# Editing a minibinder against methionine–tRNA ligase

A methionine sits between two lysines in a loop of the target, offering a greasy side chain amid positive charge. The target is methionine–tRNA ligase from a marine sediment metagenome, possibly a single domain of it, and the binder is a helical protein of 85 residues. All structures and effects on binding come from modeling, and none has been tested experimentally.

Target sequence: MIEESKEAQSPELVPGHSAELSRSPGPAEPIKPECTMEDFAKIDLRIAKVIKAETVEGADKLLRLKLDVGGLERSVLAAIAKAYKGDELVGKIVIYLANLKPRKMKFGLSEGMILAAGTGGKDIFMLSADTGAKPGQRVL

Starting binder: QSVREEIRESVLWYLMQGMLVPEDFPEVVADILEVFGPENFELFKEVFREVYEEYAKLRGRPEEEYQKEIEEAFELFDEAFKEAQ

Here is the predicted structure of the unmutated complex.
């Protein structure tokens, strides 16, 4: 396969199931440039449990989740409402990025981020952990 | 952290949520305007272009394609801005 995609119209450049503005190249994105172990060590991922999930007035793709992070509560906004109804999330274990700078949004403060796979909209799969993982545990 | 840096963090957040798509642009612009004010709308567009170009390049996308996408996005941003005023 051509490494730099000189053919702007390469065969695998058929749009995926998402017509996103950035237009993903074919079925899979290239792996990003290497990071160091020091880069990764800066990221604080935790096991968290969803204790409340609410729709957001004026934002049909967002849910506001209240998370139990092992003795701490955090509130996050996540663009998962097209894939998940809030009621089905209560009690679920999620992977939580705990040290993202809080973000002030039109809808209020968002404290961190939950991790998901997919491209957005209905194509979202929340990440979780095996049975036995508990809120507050570090992700190694 | 400057206003420009904060706008960049917001654009990246929307990118990571899969929300930098035409159907979501009105919501994104409304959020940017609410948090940063209409006086920063042109700065938002500048930052959007920078982020979009950076990530399109990382993904190996042809410049002609993503430049066209940016121009189309700017048209939709301008429409959303007028609707919000």
């Amino acid at each position: 396969m051509i490494e730099e995609s000189k053919e702007a119209q390469s065969p695998e450049l058929v749009p995926g199931h998402s017509a996103e503005l950035s237009r993903s190249p074919g079925p899979a994105e290239p792996i990003k440039p290497e990071c160091t172990m020091e880069d990764f060590a800066k990221i604080d991922l935790r096991i968290a449990k969803v204790i409340k999930a609410e729709t957001v007035e004026g934002a049909d793709k967002l849910l506001r989740l209240k998370l139990d992070v092992g003795g701490l509560e955090r509130s996050v906004l996540a663009a998962i409402a097209k894939a998940y109804k809030g009621d089905e999330l209560v009690g679920k274990i999620v992977i939580y990025l705990a040290n993202l700078k809080p973000r002030k949004m039109k809808f209020g403060l968002s404290e961190g981020m939950i991790l998901a796979a997919g491209t957005g909209g209905k194509d979202i799969f929340m990440l979780s952990a095996d049975t036995g993982a508990k809120p507050g545990q570090r992700v190694l | 952290q400057s206003v420009r840096e904060e706008i960049r963090e917001s654009v990246l957040w929307y990118l990571m949520q899969g929300m930098l798509v035409p159907e979501d642009f009105p919501e994104v612009v409304a959020d940017i305007l609410e948090v940063f004010g209409p006086e920063n709308f042109e700065l938002f567009k500048e930052v959007f272009r920078e982020v979009y170009e950076e990530y399109a390049k990382l993904r190996g996308r042809p410049e002609e394609e993503y430049q066209k996408e940016i121009e189309e996005a700017f048209e939709l941003f301008d429409e959303a801005f007028k609707e919000a005023q």

That methionine, target Met105, lay against binder Trp13 and Val35. Nearby, binder Glu9 formed a salt bridge with target Arg103, and binder Glu23 and Asp24 did so with target Lys61.

Each step edited the binder and compared the result with the parent sequence, the best design up to then.

## Step 1

Tyr14→Ile + Glu27→Gln + Arg59→Glu was predicted to bind far worse. Binder Arg59 had formed a salt bridge with target Glu29, and the edit left two acids facing each other, a plausible penalty. Ile14 lost a faint contact with target Met105. Gln27 removed a charge near target Asp60 and reached target Phe107, but any benefit was hidden. The parent sequence stayed.

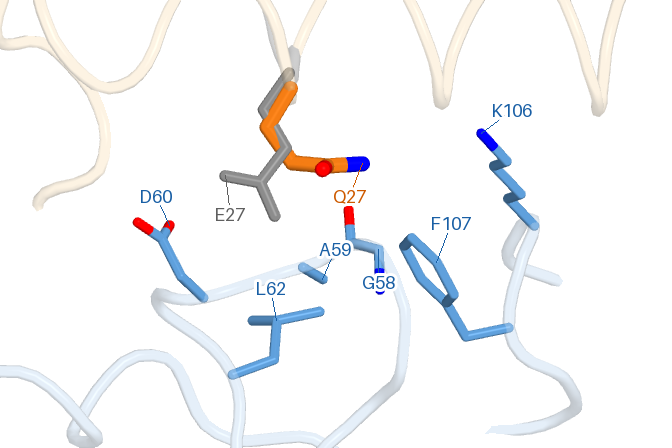
Glu27→Gln near target Ala59, Asp60 and Phe107, with the old side chain gray, the new one orange and target residues blue. These views use one predicted model apiece and draw its polar contacts as dashes; the description keeps to bonds found in a majority of the models.

## Step 2

Asp24→Arg + Leu58→Met + Glu65→Leu was also predicted to bind far worse and was dropped. Arg24 put positive charge beside target Lys61, where the aspartate had made a salt bridge. The binder shifted, and its Glu23 lost its bridge too, so repulsion probably contributed. Met58 touched target Lys32 instead of Pro33, while Leu65 made little contact.

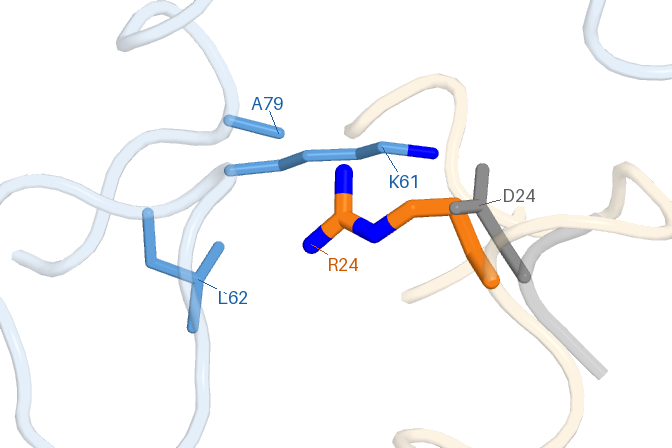
Asp24→Arg beside target Lys61, Leu62 and Ala79.

## Step 3

With Pro22→Ala + Asp31→Phe + Phe48→Gln, predicted binding was much worse, leaving the parent sequence in place. Binder Asp31 had hydrogen-bonded to the backbone of target Lys106. Phenylalanine cannot make that bond and leaned against target Met105 instead. Positions 22 and 48 had no lasting target contact, although their edits might have disturbed the binder's fold.

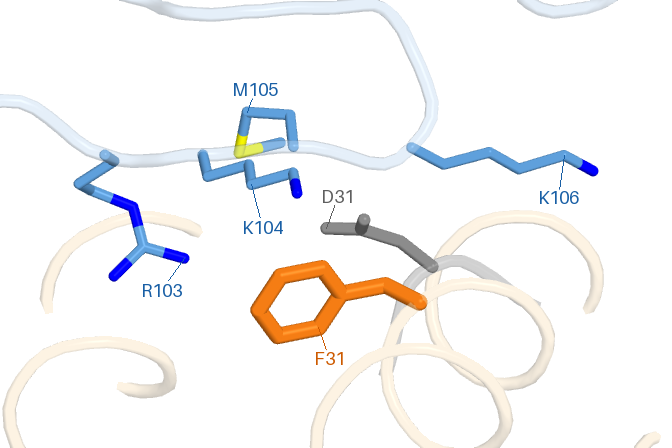
Asp31→Phe beside target Met105 and Lys106.

## Step 4

Glu9→Leu + Gln17→Phe was predicted to bind far worse and was discarded. Leu9 gave up the salt bridge to target Arg103. Phe17 lay against target Ala78, Ala79 and Met113, but lost the glutamine's hydrogen bond to the Ala79 backbone. The added hydrophobic contact apparently could not repay these polar losses.

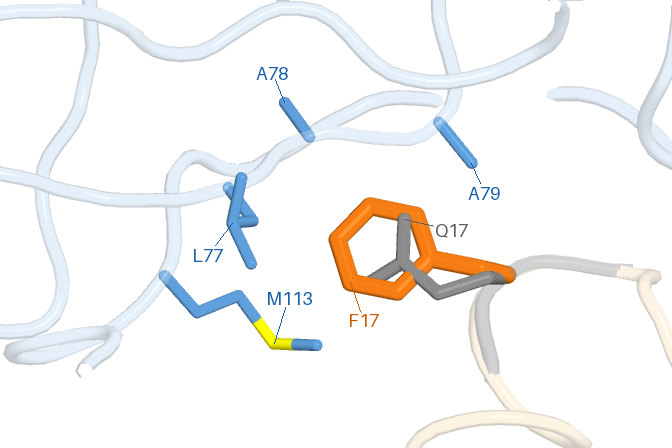
Gln17→Phe among target Leu77, Ala78, Ala79 and Met113.

## Step 5

Gln17→Arg + Glu65→Asp left predicted binding about the same and was not adopted. Arg17 kept contact with target Ala79, reached Met113 and hydrogen-bonded to the backbone of target Ile114 instead. One backbone bond may have substituted for another, an option phenylalanine lacked. Position 65 remained clear of the target.

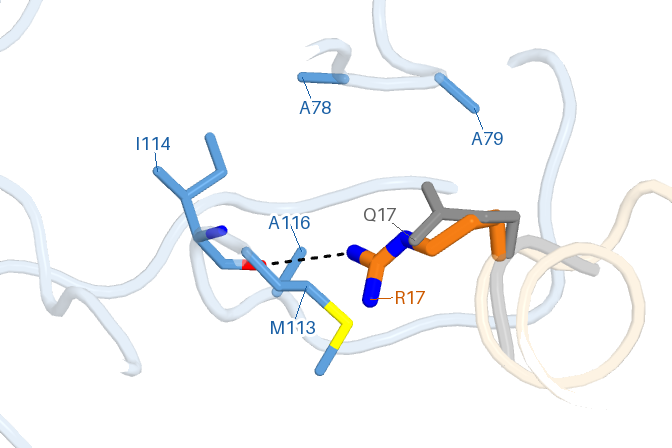
Gln17→Arg near target Ala79, Met113 and Ile114.

## Step 6

Trp13→Glu + Met19→Tyr + Arg61→Trp was predicted to bind far worse and was rejected. The model gave no reliable placement for the binder, so the new contacts were unknown. Binder Trp13 had rested against target Leu77, Arg103 and Met105, and a small, charged glutamate would cover that largely nonpolar surface poorly. Binder Met19, which had touched target Ala79, could also have mattered.

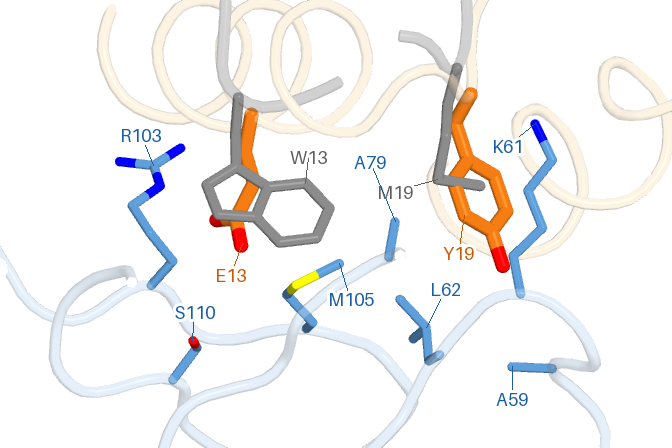
Trp13→Glu and Met19→Tyr with target Ala79, Arg103 and Met105.

## Step 7

For Glu34→Gln + Leu58→Val + Arg59→Lys, predicted binding was essentially unchanged, and the parent sequence was retained. Gln34 still lay against target Lys106, while the shorter Val58 only grazed the target. Lys59 stayed beside target Glu29 without a salt bridge, suggesting that the bridge itself was dispensable when the positive charge remained.

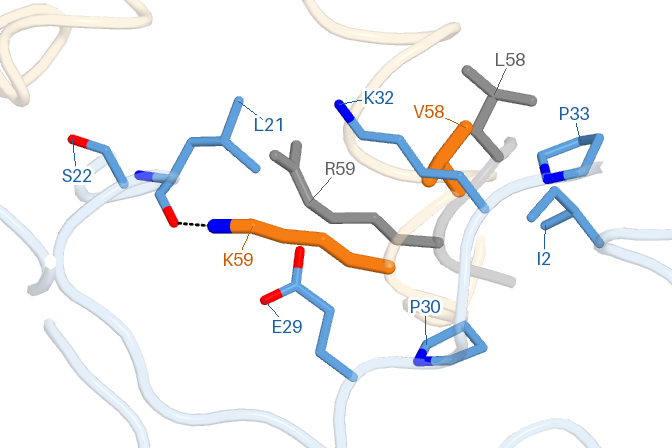
Arg59→Lys and Leu58→Val near target Glu29, Pro30, Lys32 and Pro33.

## Step 8

Asp31→Val + Tyr52→Phe was predicted to bind much worse and was set aside. Val31 still touched target Lys106 but could not hydrogen-bond to its backbone, and binder Val35 lost contact with target Met105. Tyr52 had only brushed the target, which made position 31 the likelier cause.

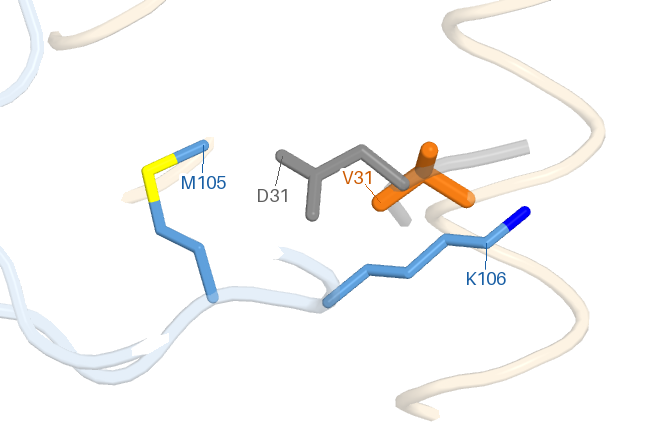
Asp31→Val beside target Met105 and Lys106.

## Step 9

Predicted binding was far worse with Asp31→Gln + Glu65→Tyr, which was not kept. Gln31 preserved the bond to the backbone of target Lys106, yet the binder moved and its Glu23 lost the bridge to target Lys61. Tyr65 made no lasting contact. Together with steps 3 and 8, this suggested that aspartate's short reach or negative charge mattered beside the basic loop, although position 31 was never edited alone.

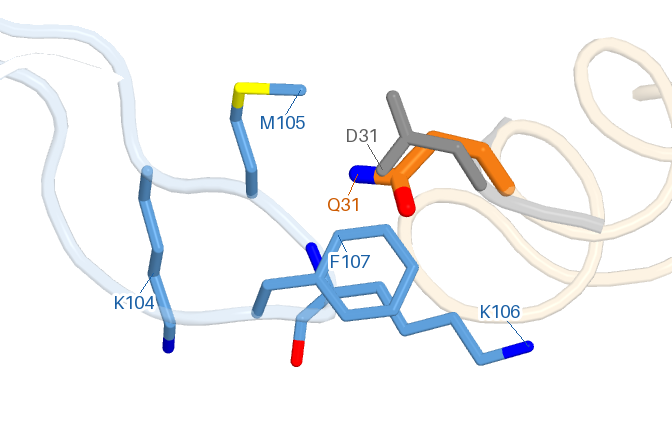
Asp31→Gln beside target Met105, Lys106 and Phe107.

## Step 10

Ser10→Ala + Met16→Phe was predicted to bind better and became the parent sequence. Ala10 gave up a hydrogen bond to target Arg103, and Phe16 gained only a light touch on target Met113. The binder settled differently, bringing its Glu69 against target Glu20. These contacts did not clearly explain the gain. Alanine's preference for helices may have helped, but neither edit was isolated.

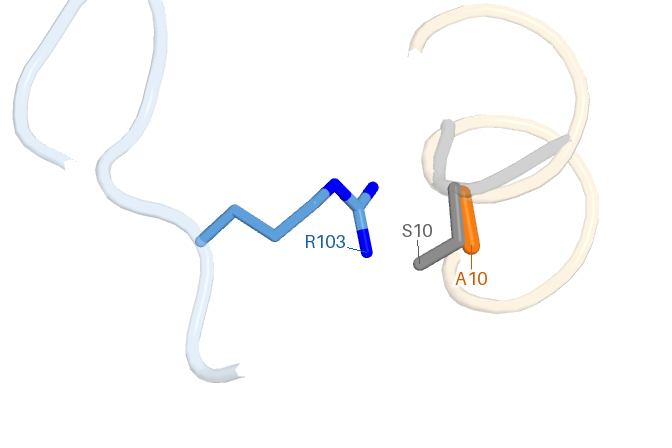
Ser10→Ala beside target Arg103.

## Step 11

Glu34→His + Glu83→Ala was predicted to bind about as well as the new parent sequence, which stayed. His34 lay against target Lys106 just as glutamate had, and position 83 was away from the interface. As in step 7, position 34 seemed not to need a negative charge.

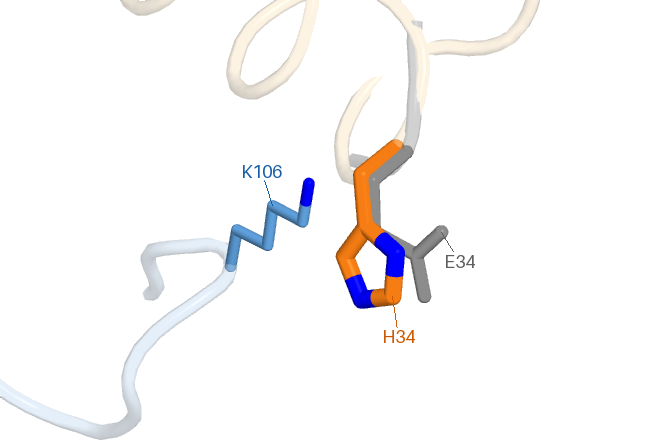
Glu34→His beside target Lys106.

## Step 12

Trp13→Glu + Glu23→Lys + Asp24→Gln was predicted to bind far worse and was discarded. Again, the binder could not be placed reliably. The edits removed both the tryptophan and the acids paired with target Lys61. Trp13→Glu was shared with step 6, which pointed to the ring's importance without proving it.

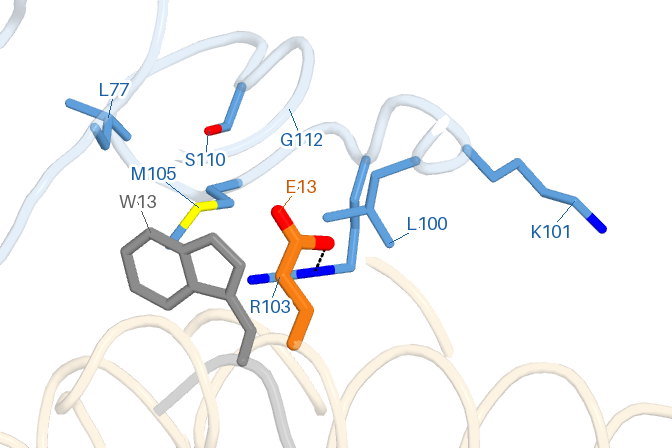
Trp13→Glu among target Leu77, Arg103 and Met105.

## Step 13

Gln1→Tyr + Tyr14→Met + Val21→Gln was predicted to bind worse, so the parent sequence stood. Tyr1 lost the hydrogen bond to target Lys101, Met14 lost light contacts with target Met105 and Phe107, and Gln21 only skimmed the surface. Binder Gln17 also slipped off target Ala79. Several small losses may have added up.

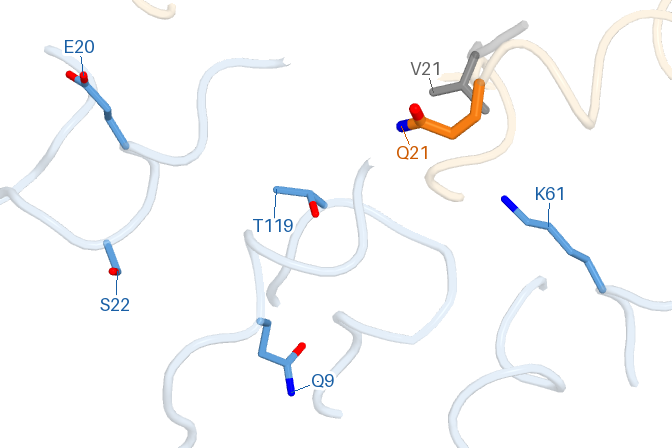
Val21→Gln near target Ser22, Lys61 and Thr119.

## Step 14

With Pro22→Trp + Glu34→Asn, the binder was predicted to bind worse, and the edits were dropped. Trp22 merely grazed target His17, and Asn34 kept the contact with target Lys106. The contacts offered little explanation. Losing the proline, or placing asparagine in a helix, might have destabilized the binder.

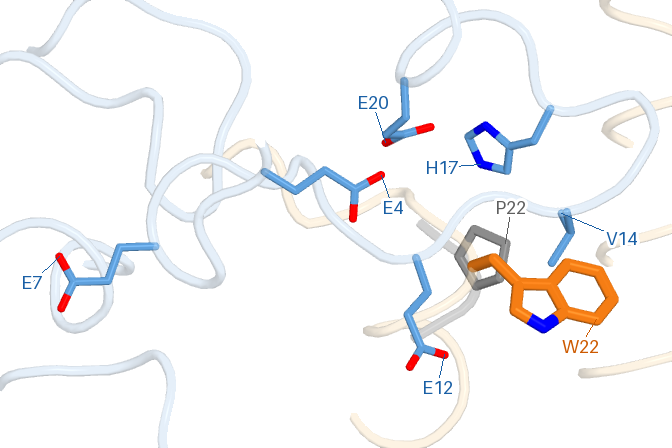
Pro22→Trp near target His17 and Glu20.

## Step 15

Glu23→Gln + Leu58→Trp + Arg59→Tyr was predicted to bind worse and was not carried forward. Trp58 spread across target Lys32 and Pro33, while Tyr59 touched target Leu21 and Pro25 and hydrogen-bonded to Glu29. However, Gln23 lost the salt bridge to target Lys61, and position 59 lost its positive charge and a bond to the Leu21 backbone. Those losses may have outweighed the broader contact.

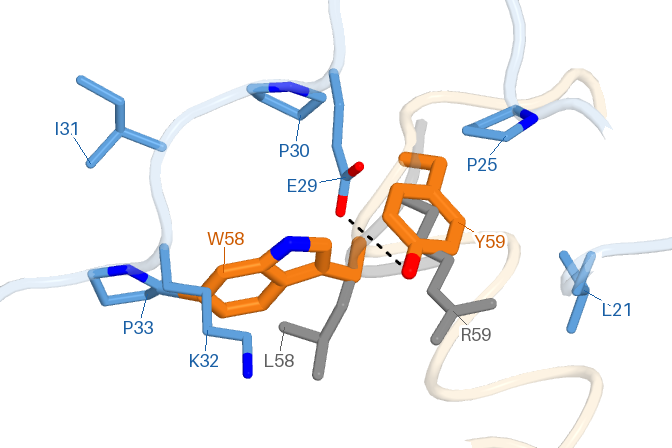
Arg59→Tyr and Leu58→Trp near target Leu21, Pro25, Glu29, Lys32 and Pro33.

## Step 16

Glu27→Thr + Glu34→His + Phe74→Met was predicted to bind better and replaced the parent sequence. Thr27 removed the acid near target Asp60, kept contact with target Ala59 and added Phe107. As the binder shifted, its Ala30 met target Lys106 and its Asp31 reached Phe107, though its Asp24 drew near target Asp60.

His34 had seemed neutral in step 11, and Met74 made no lasting target contact, so Thr27 was the most plausible contributor. That remained an inference, since Gln27 had made similar contacts in step 1 alongside other edits, with a poor predicted result.

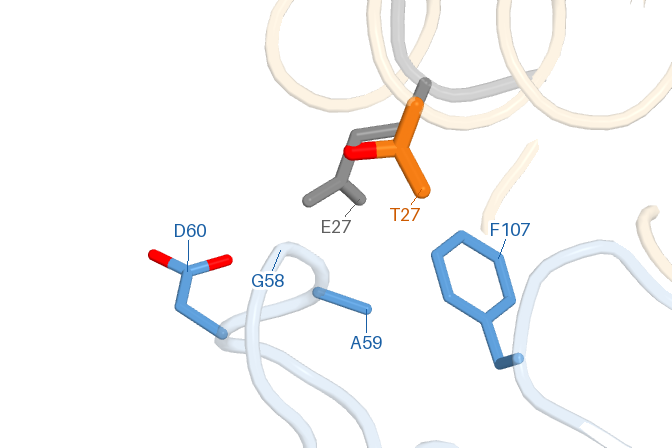
Glu27→Thr near target Ala59, Asp60 and Phe107.

## What this target wants from a binder

The best design carried Ser10→Ala + Met16→Phe + Glu27→Thr + Glu34→His + Phe74→Met and was predicted to bind far better than the start.

Final binder: QSVREEIREAVLWYLFQGMLVPEDFPTVVADILHVFGPENFELFKEVFREVYEEYAKLRGRPEEEYQKEIEEAMELFDEAFKEAQ

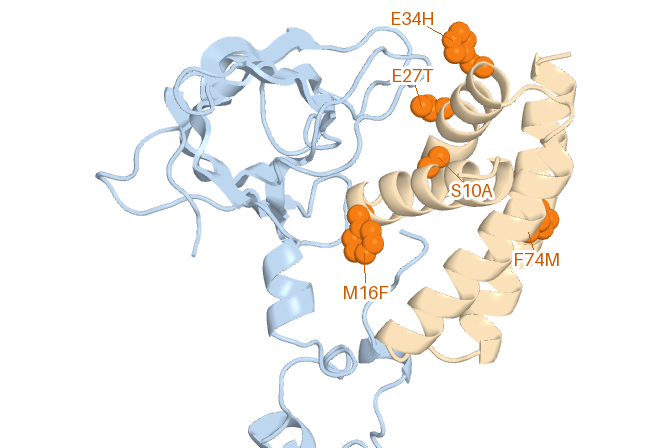
The whole final complex, with the target pale blue, the binder pale orange and side chains that differ from the start as orange spheres.

The predictions favored a hydrophobic center, with binder Trp13 against target Leu77, Arg103, Met105 and Met113, and binder Tyr14 and Val35 also meeting Met105. Around it, they favored acids at binder positions 23 and 24 for target Lys61, aspartate at 31 for the target's Lys106 loop, and a side chain at 17 able to hydrogen-bond to the target's backbone.

With less certainty, they favored a small, uncharged residue at binder position 27, alanine at 10 paired with phenylalanine at 16, and arginine or lysine at 59 near target Glu29. Position 34 tolerated glutamate, glutamine or histidine.

The modeled results argued against removing Trp13, replacing Asp31, reversing the charges that face target Lys61 and Glu29, and trading salt bridges for bulk. Because edits always came in groups, each of these preferences remained an inference.